# A Helical Minibinder Against an Entotheonella LigA Domain

The target was an Entotheonella protein containing a domain of the LigA subunit of the extradiol ring-cleavage dioxygenase LigAB. The sequence used may represent only part of the protein.

Target: MKETTPNALTEADILDHVISPHRPGLPPEFARNILDLRFDQTALKRMNDLAEKNRADTLSASERAEMEKYMRVGQFLNLLQAKARVSLHEPSAPL

The binder was a helical miniprotein of 83 residues.

Starting design: SNGEDTPESRAAARELMDEVISFLRPMLVSMRAKAKQMEDEKEKRKKLEAIDARDDLLDQAETADPKTFLELLPQFLNIYLSN

Folding the sequences together gives this model.
Amino acid sequence: MKETTPNALTEADILDHVISPHRPGLPPEFARNILDLRFDQTALKRMNDLAEKNRADTLSASERAEMEKYMRVGQFLNLLQAKARVSLHEPSAPL
Amino acid sequence: SNGEDTPESRAAARELMDEVISFLRPMLVSMRAKAKQMEDEKEKRKKLEAIDARDDLLDQAETADPKTFLELLPQFLNIYLSN
């Protein structure tokens, strides 16, 4: 059972509606570089470890807070990259 | 450069960068409030200094061109994730 922080996830969704819609017309190199933003390998490994502990229901409170921070940053990055794709008129990237 | 680096496209990029900064700065407010509650004064000071360094990254981003902004953003996100 995955339990997410409701405020962190909904905050990212709400901010997308408040801050701005997508921005067609970004400089193409800026948009392409946005698409290159990635969590580094250390962060990805930690995110996977936290996800496994979450599935096993063994997260500590501090680990849950850490997982929520990763989820919030990940949702933010996804929204930013979606805006970049619309600016470039590219389809959504697989996985 | 290739036909889309115009004053209009630079303004659109500036607006998006400003919106990103305004989204990220409240994360530091939350981190600072939590750090101020720490009992270990040495660790508290180190965390507050690291948070101040992240505010400086956002201040730099306010006047950064798009390439520089994309170098600053991962630096900001990395410190946030390590806490």

The site on the target combined a helix carrying Phe30, its flanking loops, and a longer helix carrying Lys69, Val73 and Phe76. Every structure and outcome described here was computed, and none was measured. Each variant was made from, and compared with, the best design so far, called the baseline. Residues belong to the binder unless assigned to the target.

## 1. F23Y/L77R

Phe23, in the first helix, lay against target Phe76, and Leu77, in the third, against target Val73. The pair of substitutions was predicted to be deleterious. Tyr23 kept the aromatic contact and hydrogen-bonded to the backbone of target Arg72, but Arg77 only grazed target Asp40. Trading a nonpolar contact for a poorly partnered charge may have been the cost, although neither change was isolated.

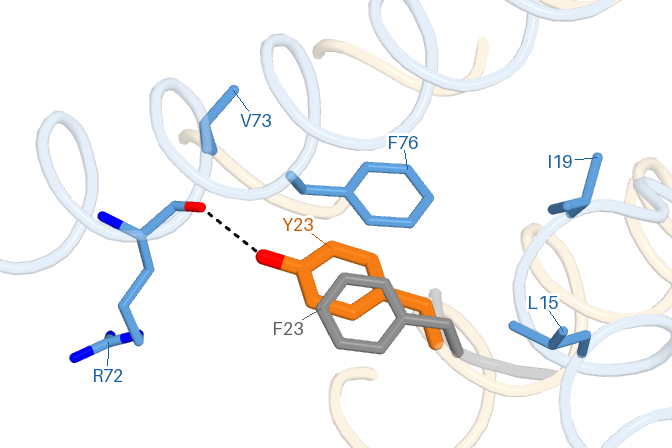
F23Y is shown near target Arg72 and Phe76, with the old side chain gray, the new one orange and target residues blue. Only one of the repeated predictions is pictured each time, with dashes for its possible hydrogen bonds; only those that persist from model to model count as bonds in the text.

## 2. V20A/L81Y

Val20 touched target Phe76, while Leu81, in the C-terminal tail, met target Phe39, Tyr70 and Val73. This variant was predicted to be beneficial and became the baseline. Ala20 still reached target Phe76, now joined by Leu24, whereas Tyr81 found no stable partner. The smaller alanine perhaps let the helix settle around the target's ring, but the credit could not be divided.

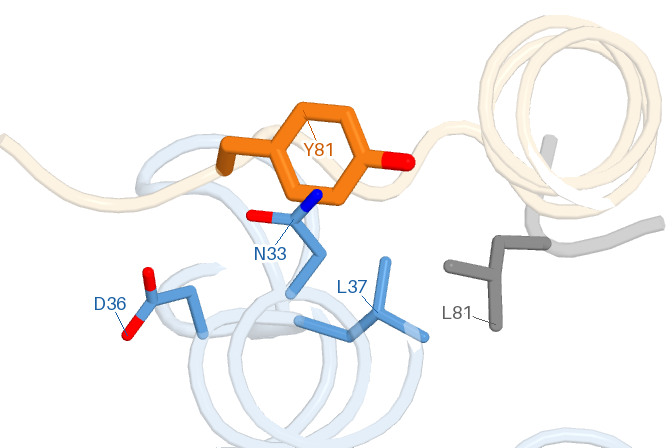
L81Y is shown with target Asn33, Asp36 and Leu37, the old binder superimposed on the new pose.

## 3. A13R

Ala13, in the first helix, sat against target Pro27 and Phe30. Arginine here was predicted to be strongly deleterious. The complex could no longer be modelled with confidence, probably because a long, charged side chain did not fit a close nonpolar contact made by a methyl group.

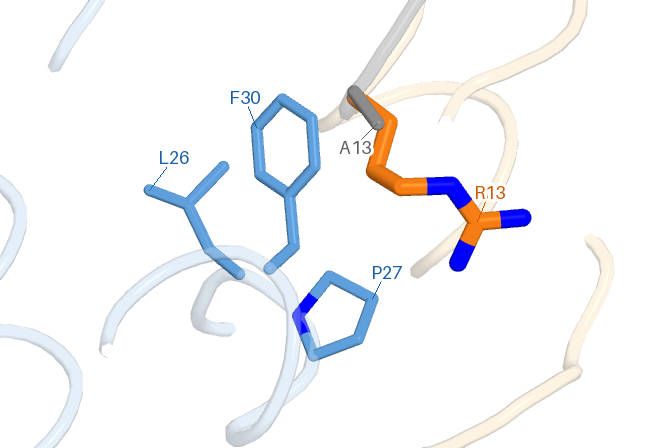
A13R is shown beside target Leu26, Pro27 and Phe30.

## 4. A13L/L16G

Ala13 was replaced together with Leu16, which in the starting design had contacted target Leu26, Leu80 and Lys83. The predicted effect was severely deleterious, and no reliable binding arrangement emerged. Leucine may have crowded position 13, as arginine apparently had, while glycine removed a hydrophobic side chain and could have loosened the helix.

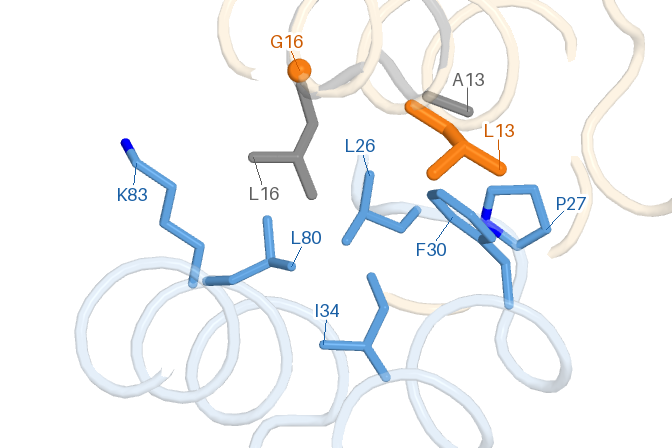
A13L/L16G is superimposed on the earlier design's pose, near target Leu26, Pro27, Phe30 and Leu80.

## 5. P74Q

Pro74, in the third helix, made only glancing contact with target Leu37. Glutamine was predicted to be beneficial and was carried forward. It lay along target Leu37 and hydrogen-bonded to the backbone of target Arg38. The binder shifted, bringing Leu70 against target Ile34 and its own Leu77 against the target's Leu77. Glutamine's reach and polar tip probably suited the exposed loop backbone, and removing proline may also have relaxed the helix.

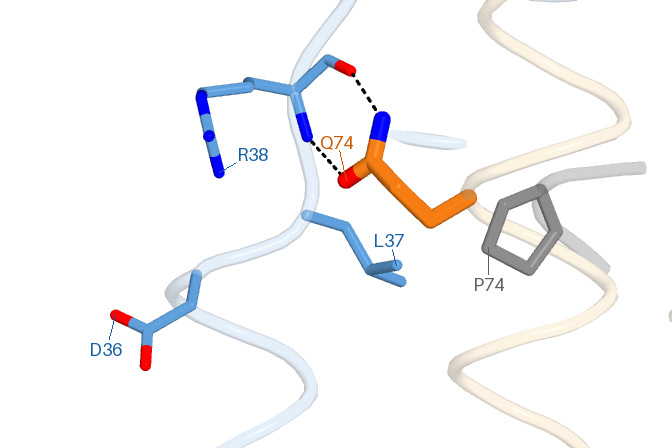
P74Q is shown beside target Asp36, Leu37 and Arg38.

## 6. S9E/L73G

Ser9 contacted target Leu26 and Pro27, and Leu73 bridged target Leu37 and Phe76. Together, the substitutions were predicted to be deleterious. Glu9 preserved the serine's contacts, but Gly73 scarcely reached target Leu37 and lost Phe76. A gap in the hydrophobic interface was a plausible cause, though glutamate may have contributed.

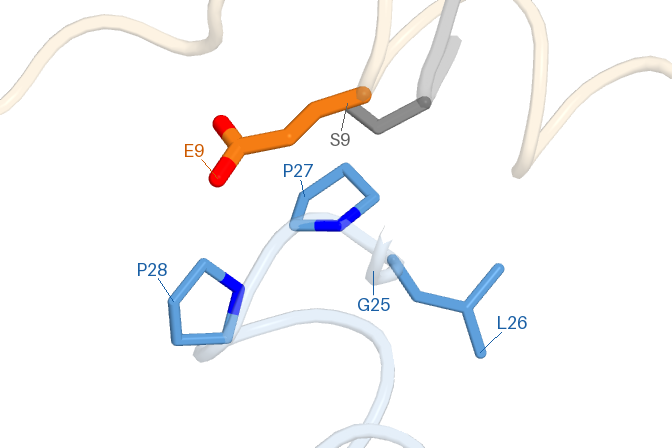
S9E is shown along target Gly25, Leu26, Pro27 and Pro28.

## 7. Q74P/N78S

Gln74 engaged target Leu37 and Arg38, and Asn78, a turn further on, touched target Asp40. Restoring proline while introducing serine was predicted to be deleterious. Neither new residue held a contact, and the binder moved, losing the nonpolar contacts with target Ile34 and Leu77. This largely reversed the changes seen in variant 5, consistent with glutamine setting the position of the helix.

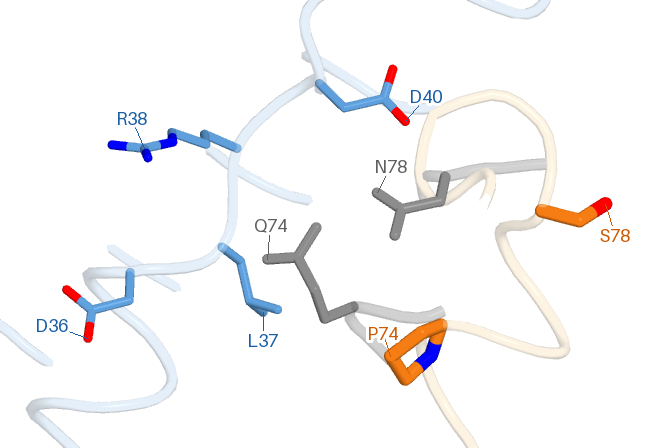
Q74P/N78S is shown with target Asp36, Leu37, Arg38 and Asp40.

## 8. L70F

Leu70, in the third helix, nestled among target Phe30, Asn33 and Ile34. Phenylalanine was predicted to be highly deleterious. Its ring lay instead against target Asn33, Asp36 and Leu37, leaving Phe30 and Ile34. The recess apparently accommodated a branched aliphatic group better than a broad, rigid ring.

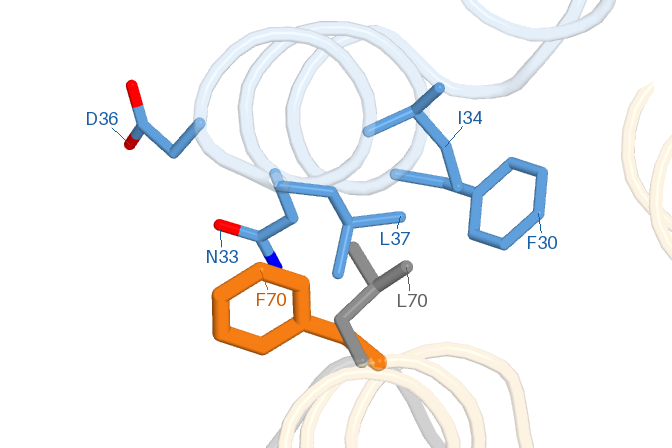
L70F is shown among target Phe30, Asn33, Ile34, Asp36 and Leu37.

## 9. Q74N

Gln74, which touched target Leu37 and bonded to the backbone of target Arg38, was shortened by one methylene. The change was predicted to be deleterious. Asn74 made no persistent contact, and Leu70, Leu73 and Leu77 each lost a nonpolar partner. Since the amide was retained, length seemed to be what mattered.

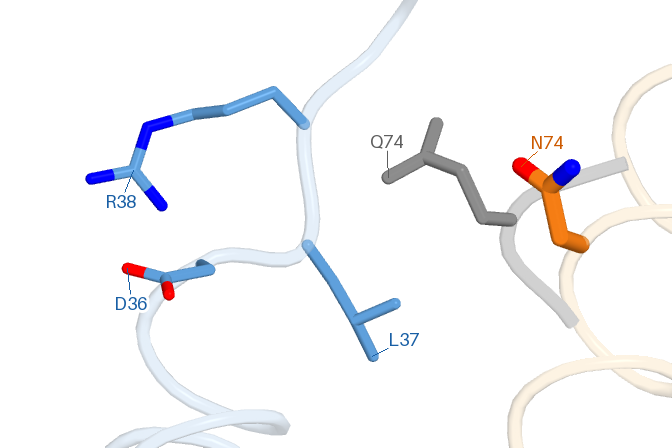
Q74N is shown beside target Asp36, Leu37 and Arg38.

## 10. L70Q/Q74N

The same shortening of Gln74 was combined with replacement of Leu70, the partner of target Phe30, Asn33 and Ile34. A strongly deleterious effect was predicted. Gln70 retained only target Asn33, and Asn74 touched target Leu37 without the hydrogen bond. New bonds from Asn78 to the backbone of target Arg38 and Asp40 did not compensate. The loss exceeded that of Q74N alone, suggesting that position 70 needed nonpolar character as well as shape.

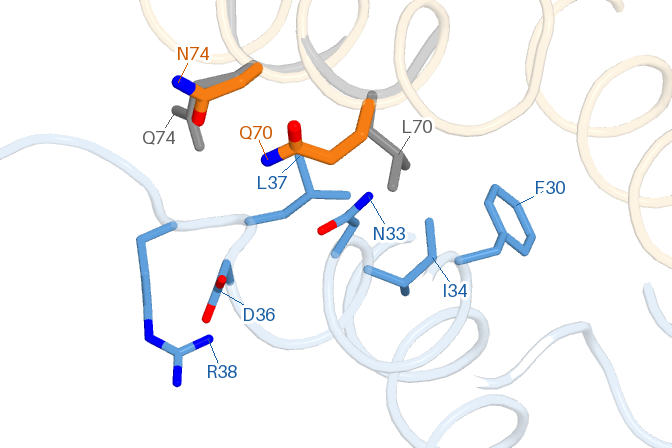
L70Q/Q74N is shown with target Phe30, Asn33, Ile34, Leu37 and Arg38.

## 11. L24V/K34F

In the first helix, Leu24 rested on target Phe76, and Lys34 lay near the like charge of target Lys69. The combination was predicted to be markedly deleterious. Phe34 met target Ala65, but Val24 and Leu73 both lost touch with target Phe76. Uncovering that ring probably outweighed any relief of repulsion, and valine's low helix propensity may have added to the cost.

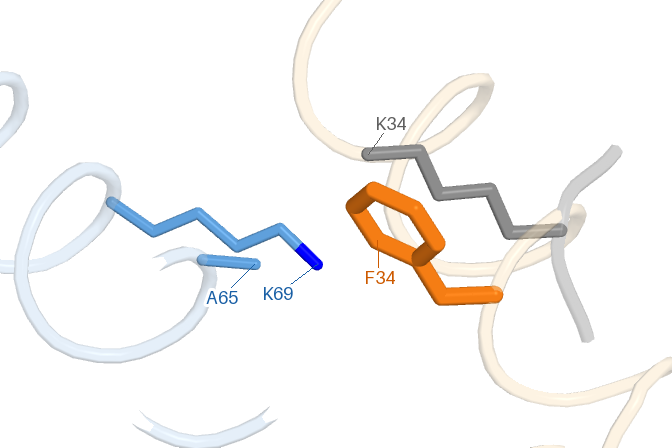
K34F is shown near target Ala65 and Lys69.

## 12. F23Y/K34E

Phe23 lay against target Arg72 and Phe76, while Lys34 still faced target Lys69. These substitutions were predicted to be beneficial, and both entered the baseline. Tyr23 kept the same partners, and Glu34 formed a salt bridge with target Lys69, although the one between Glu15 and target Arg23 disappeared. Turning repulsion into attraction was the likeliest explanation, but it was not tested apart from the tyrosine.

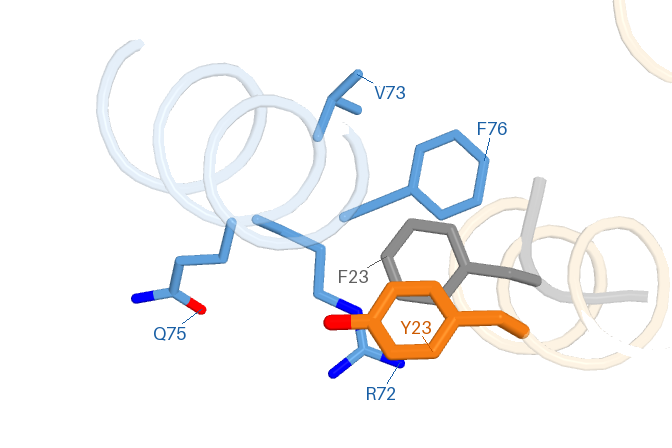
F23Y is shown with target Arg72, Val73, Gln75 and Phe76.

## 13. L77M

The binder's Leu77 contacted target Phe39 and Leu77. Methionine was predicted to be deleterious. It kept target Phe39 but exchanged the target's leucine for Arg38, and Tyr81 lost contacts it had by then acquired with target Lys69 and Val73. The flexible, unbranched chain presumably filled this space less well.

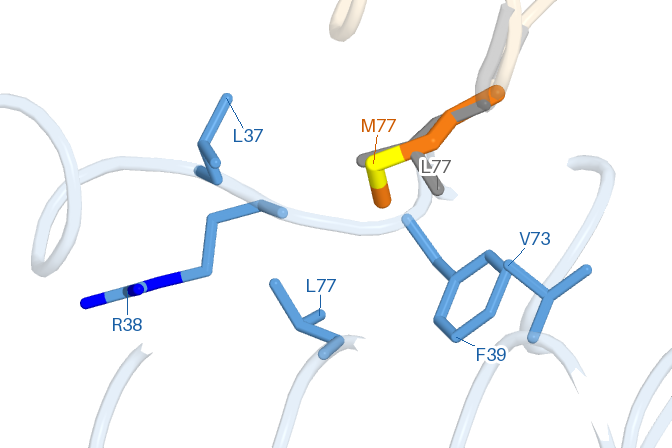
L77M is shown among target Leu37, Arg38, Phe39, Val73 and Leu77.

## 14. R54Q

Arg54, in the second helix, had no consistent contact with the target. Its replacement was predicted to be strongly deleterious. Gln54 had no partner either, yet Gln74 lost its hydrogen bond and Leu77 left target Phe39, while Tyr23 and Tyr80 gained contacts. Local contacts did not explain the result, and an effect through the binder's own fold remained conjecture.

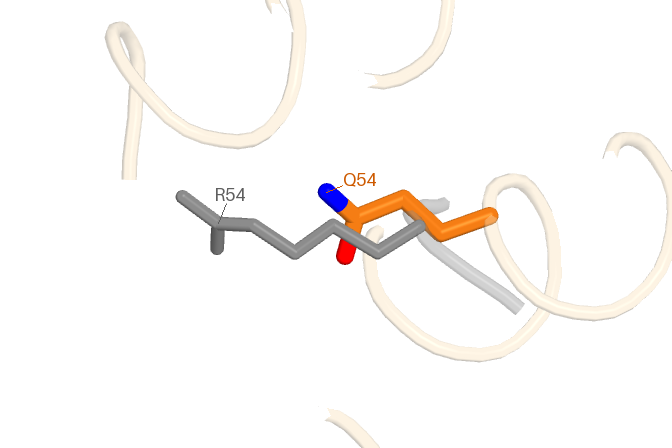
R54Q is shown with no target residue near enough to be drawn.

## 15. R10Q/K47M

Arg10 brushed target Pro27, and Lys47, in the second helix, lacked a stable partner. The pair was predicted to be neutral and was not retained. Gln10 remained peripheral, while Met47 reached target Ala65, Glu66 and Lys69. Other contacts appeared around target Arg72, but Ser9 left target Leu26 and Tyr81 left target Val73, so gains and losses may have cancelled.

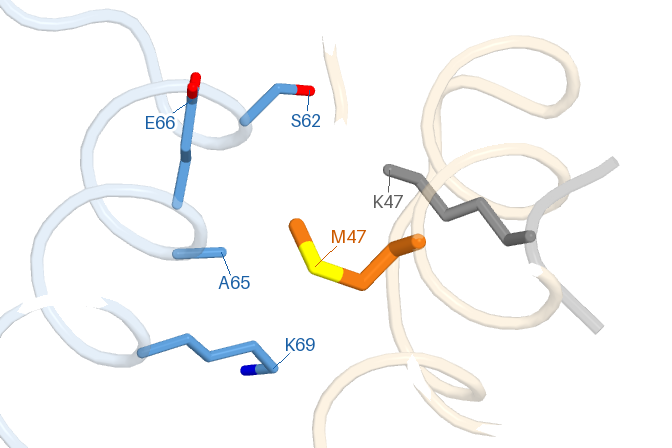
K47M is shown near target Ser62, Ala65, Glu66 and Lys69.

## 16. L16F/L77N

Leu16 contacted target Leu26 and Leu80, and the binder's Leu77 met target Phe39 and Leu77. Changing both was predicted to be severely deleterious. Phe16 additionally reached target Phe30, Ile34 and Lys83, but Asn77 only skimmed target Val73, and Gln74 lost its hold on the loop. A short polar residue at position 77 was a likely liability, though the larger ring could also have displaced the binder.

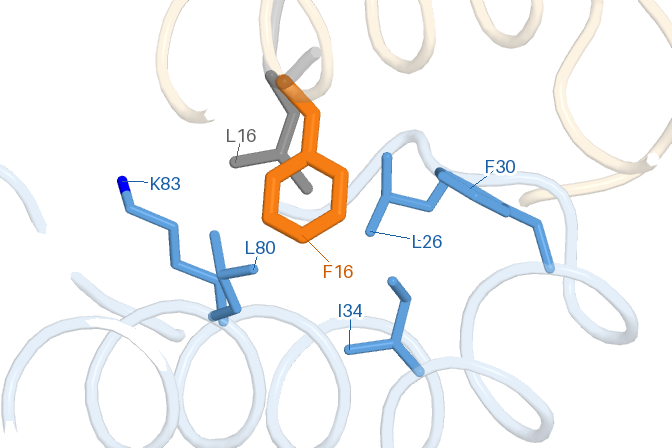
L16F is shown among target Leu26, Phe30, Ile34, Leu80 and Lys83.

## 17. R54Q/L77M

This variant replaced both the unpartnered Arg54 and Leu77, the neighbor of target Phe39 and Leu77. It was predicted to be deleterious, though less so than R54Q alone. Met77 again contacted target Arg38 and Phe39, and Gln54 came just within reach of target Lys69. The Glu34 salt bridge and a hydrogen bond from Tyr80 to target Asp40 were lost, which may have contributed. The contacts did not reveal why the penalty was milder.

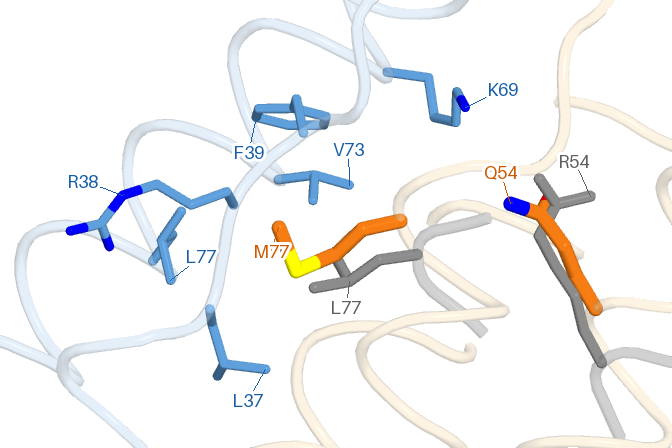
R54Q/L77M is shown with target Arg38, Phe39, Lys69 and Leu77.

## What the target wanted from a binder

The best design was variant 12, carrying V20A/F23Y/K34E/P74Q/L81Y. It was predicted to be a large improvement on the start, with a confidently modelled interface.

Final design: SNGEDTPESRAAARELMDEAISYLRPMLVSMRAEAKQMEDEKEKRKKLEAIDARDDLLDQAETADPKTFLELLQQFLNIYYSN

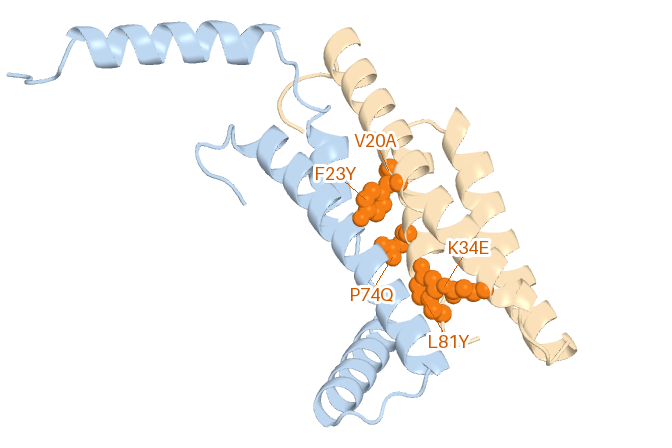
The whole final complex is shown with the target pale blue, the binder pale orange and the substituted side chains as orange spheres.

The predictions favored a closely fitted nonpolar interface carried by the first and third helices. Position 13 suited a small residue against target Pro27 and Phe30. Leucine was preferred at 70, beside target Phe30 and Ile34, and at 77, beside target Phe39 and Leu77. Leucines at 16, 24 and 73 also appeared worth keeping, although each was changed only in combination. The latter two surrounded target Phe76 together with Ala20 and an aromatic residue at 23.

Among polar contacts, the models favored glutamine at 74, long enough to reach the backbone of target Arg38, and, less certainly, an acidic residue at 34 opposite target Lys69. They disfavored bulk at 13, aromatic or polar groups at 70, shorter residues at 74, glycine in place of interface leucines, and the loss of Arg54 despite its lack of a target partner. New contacts seldom compensated for disturbing those that already fitted.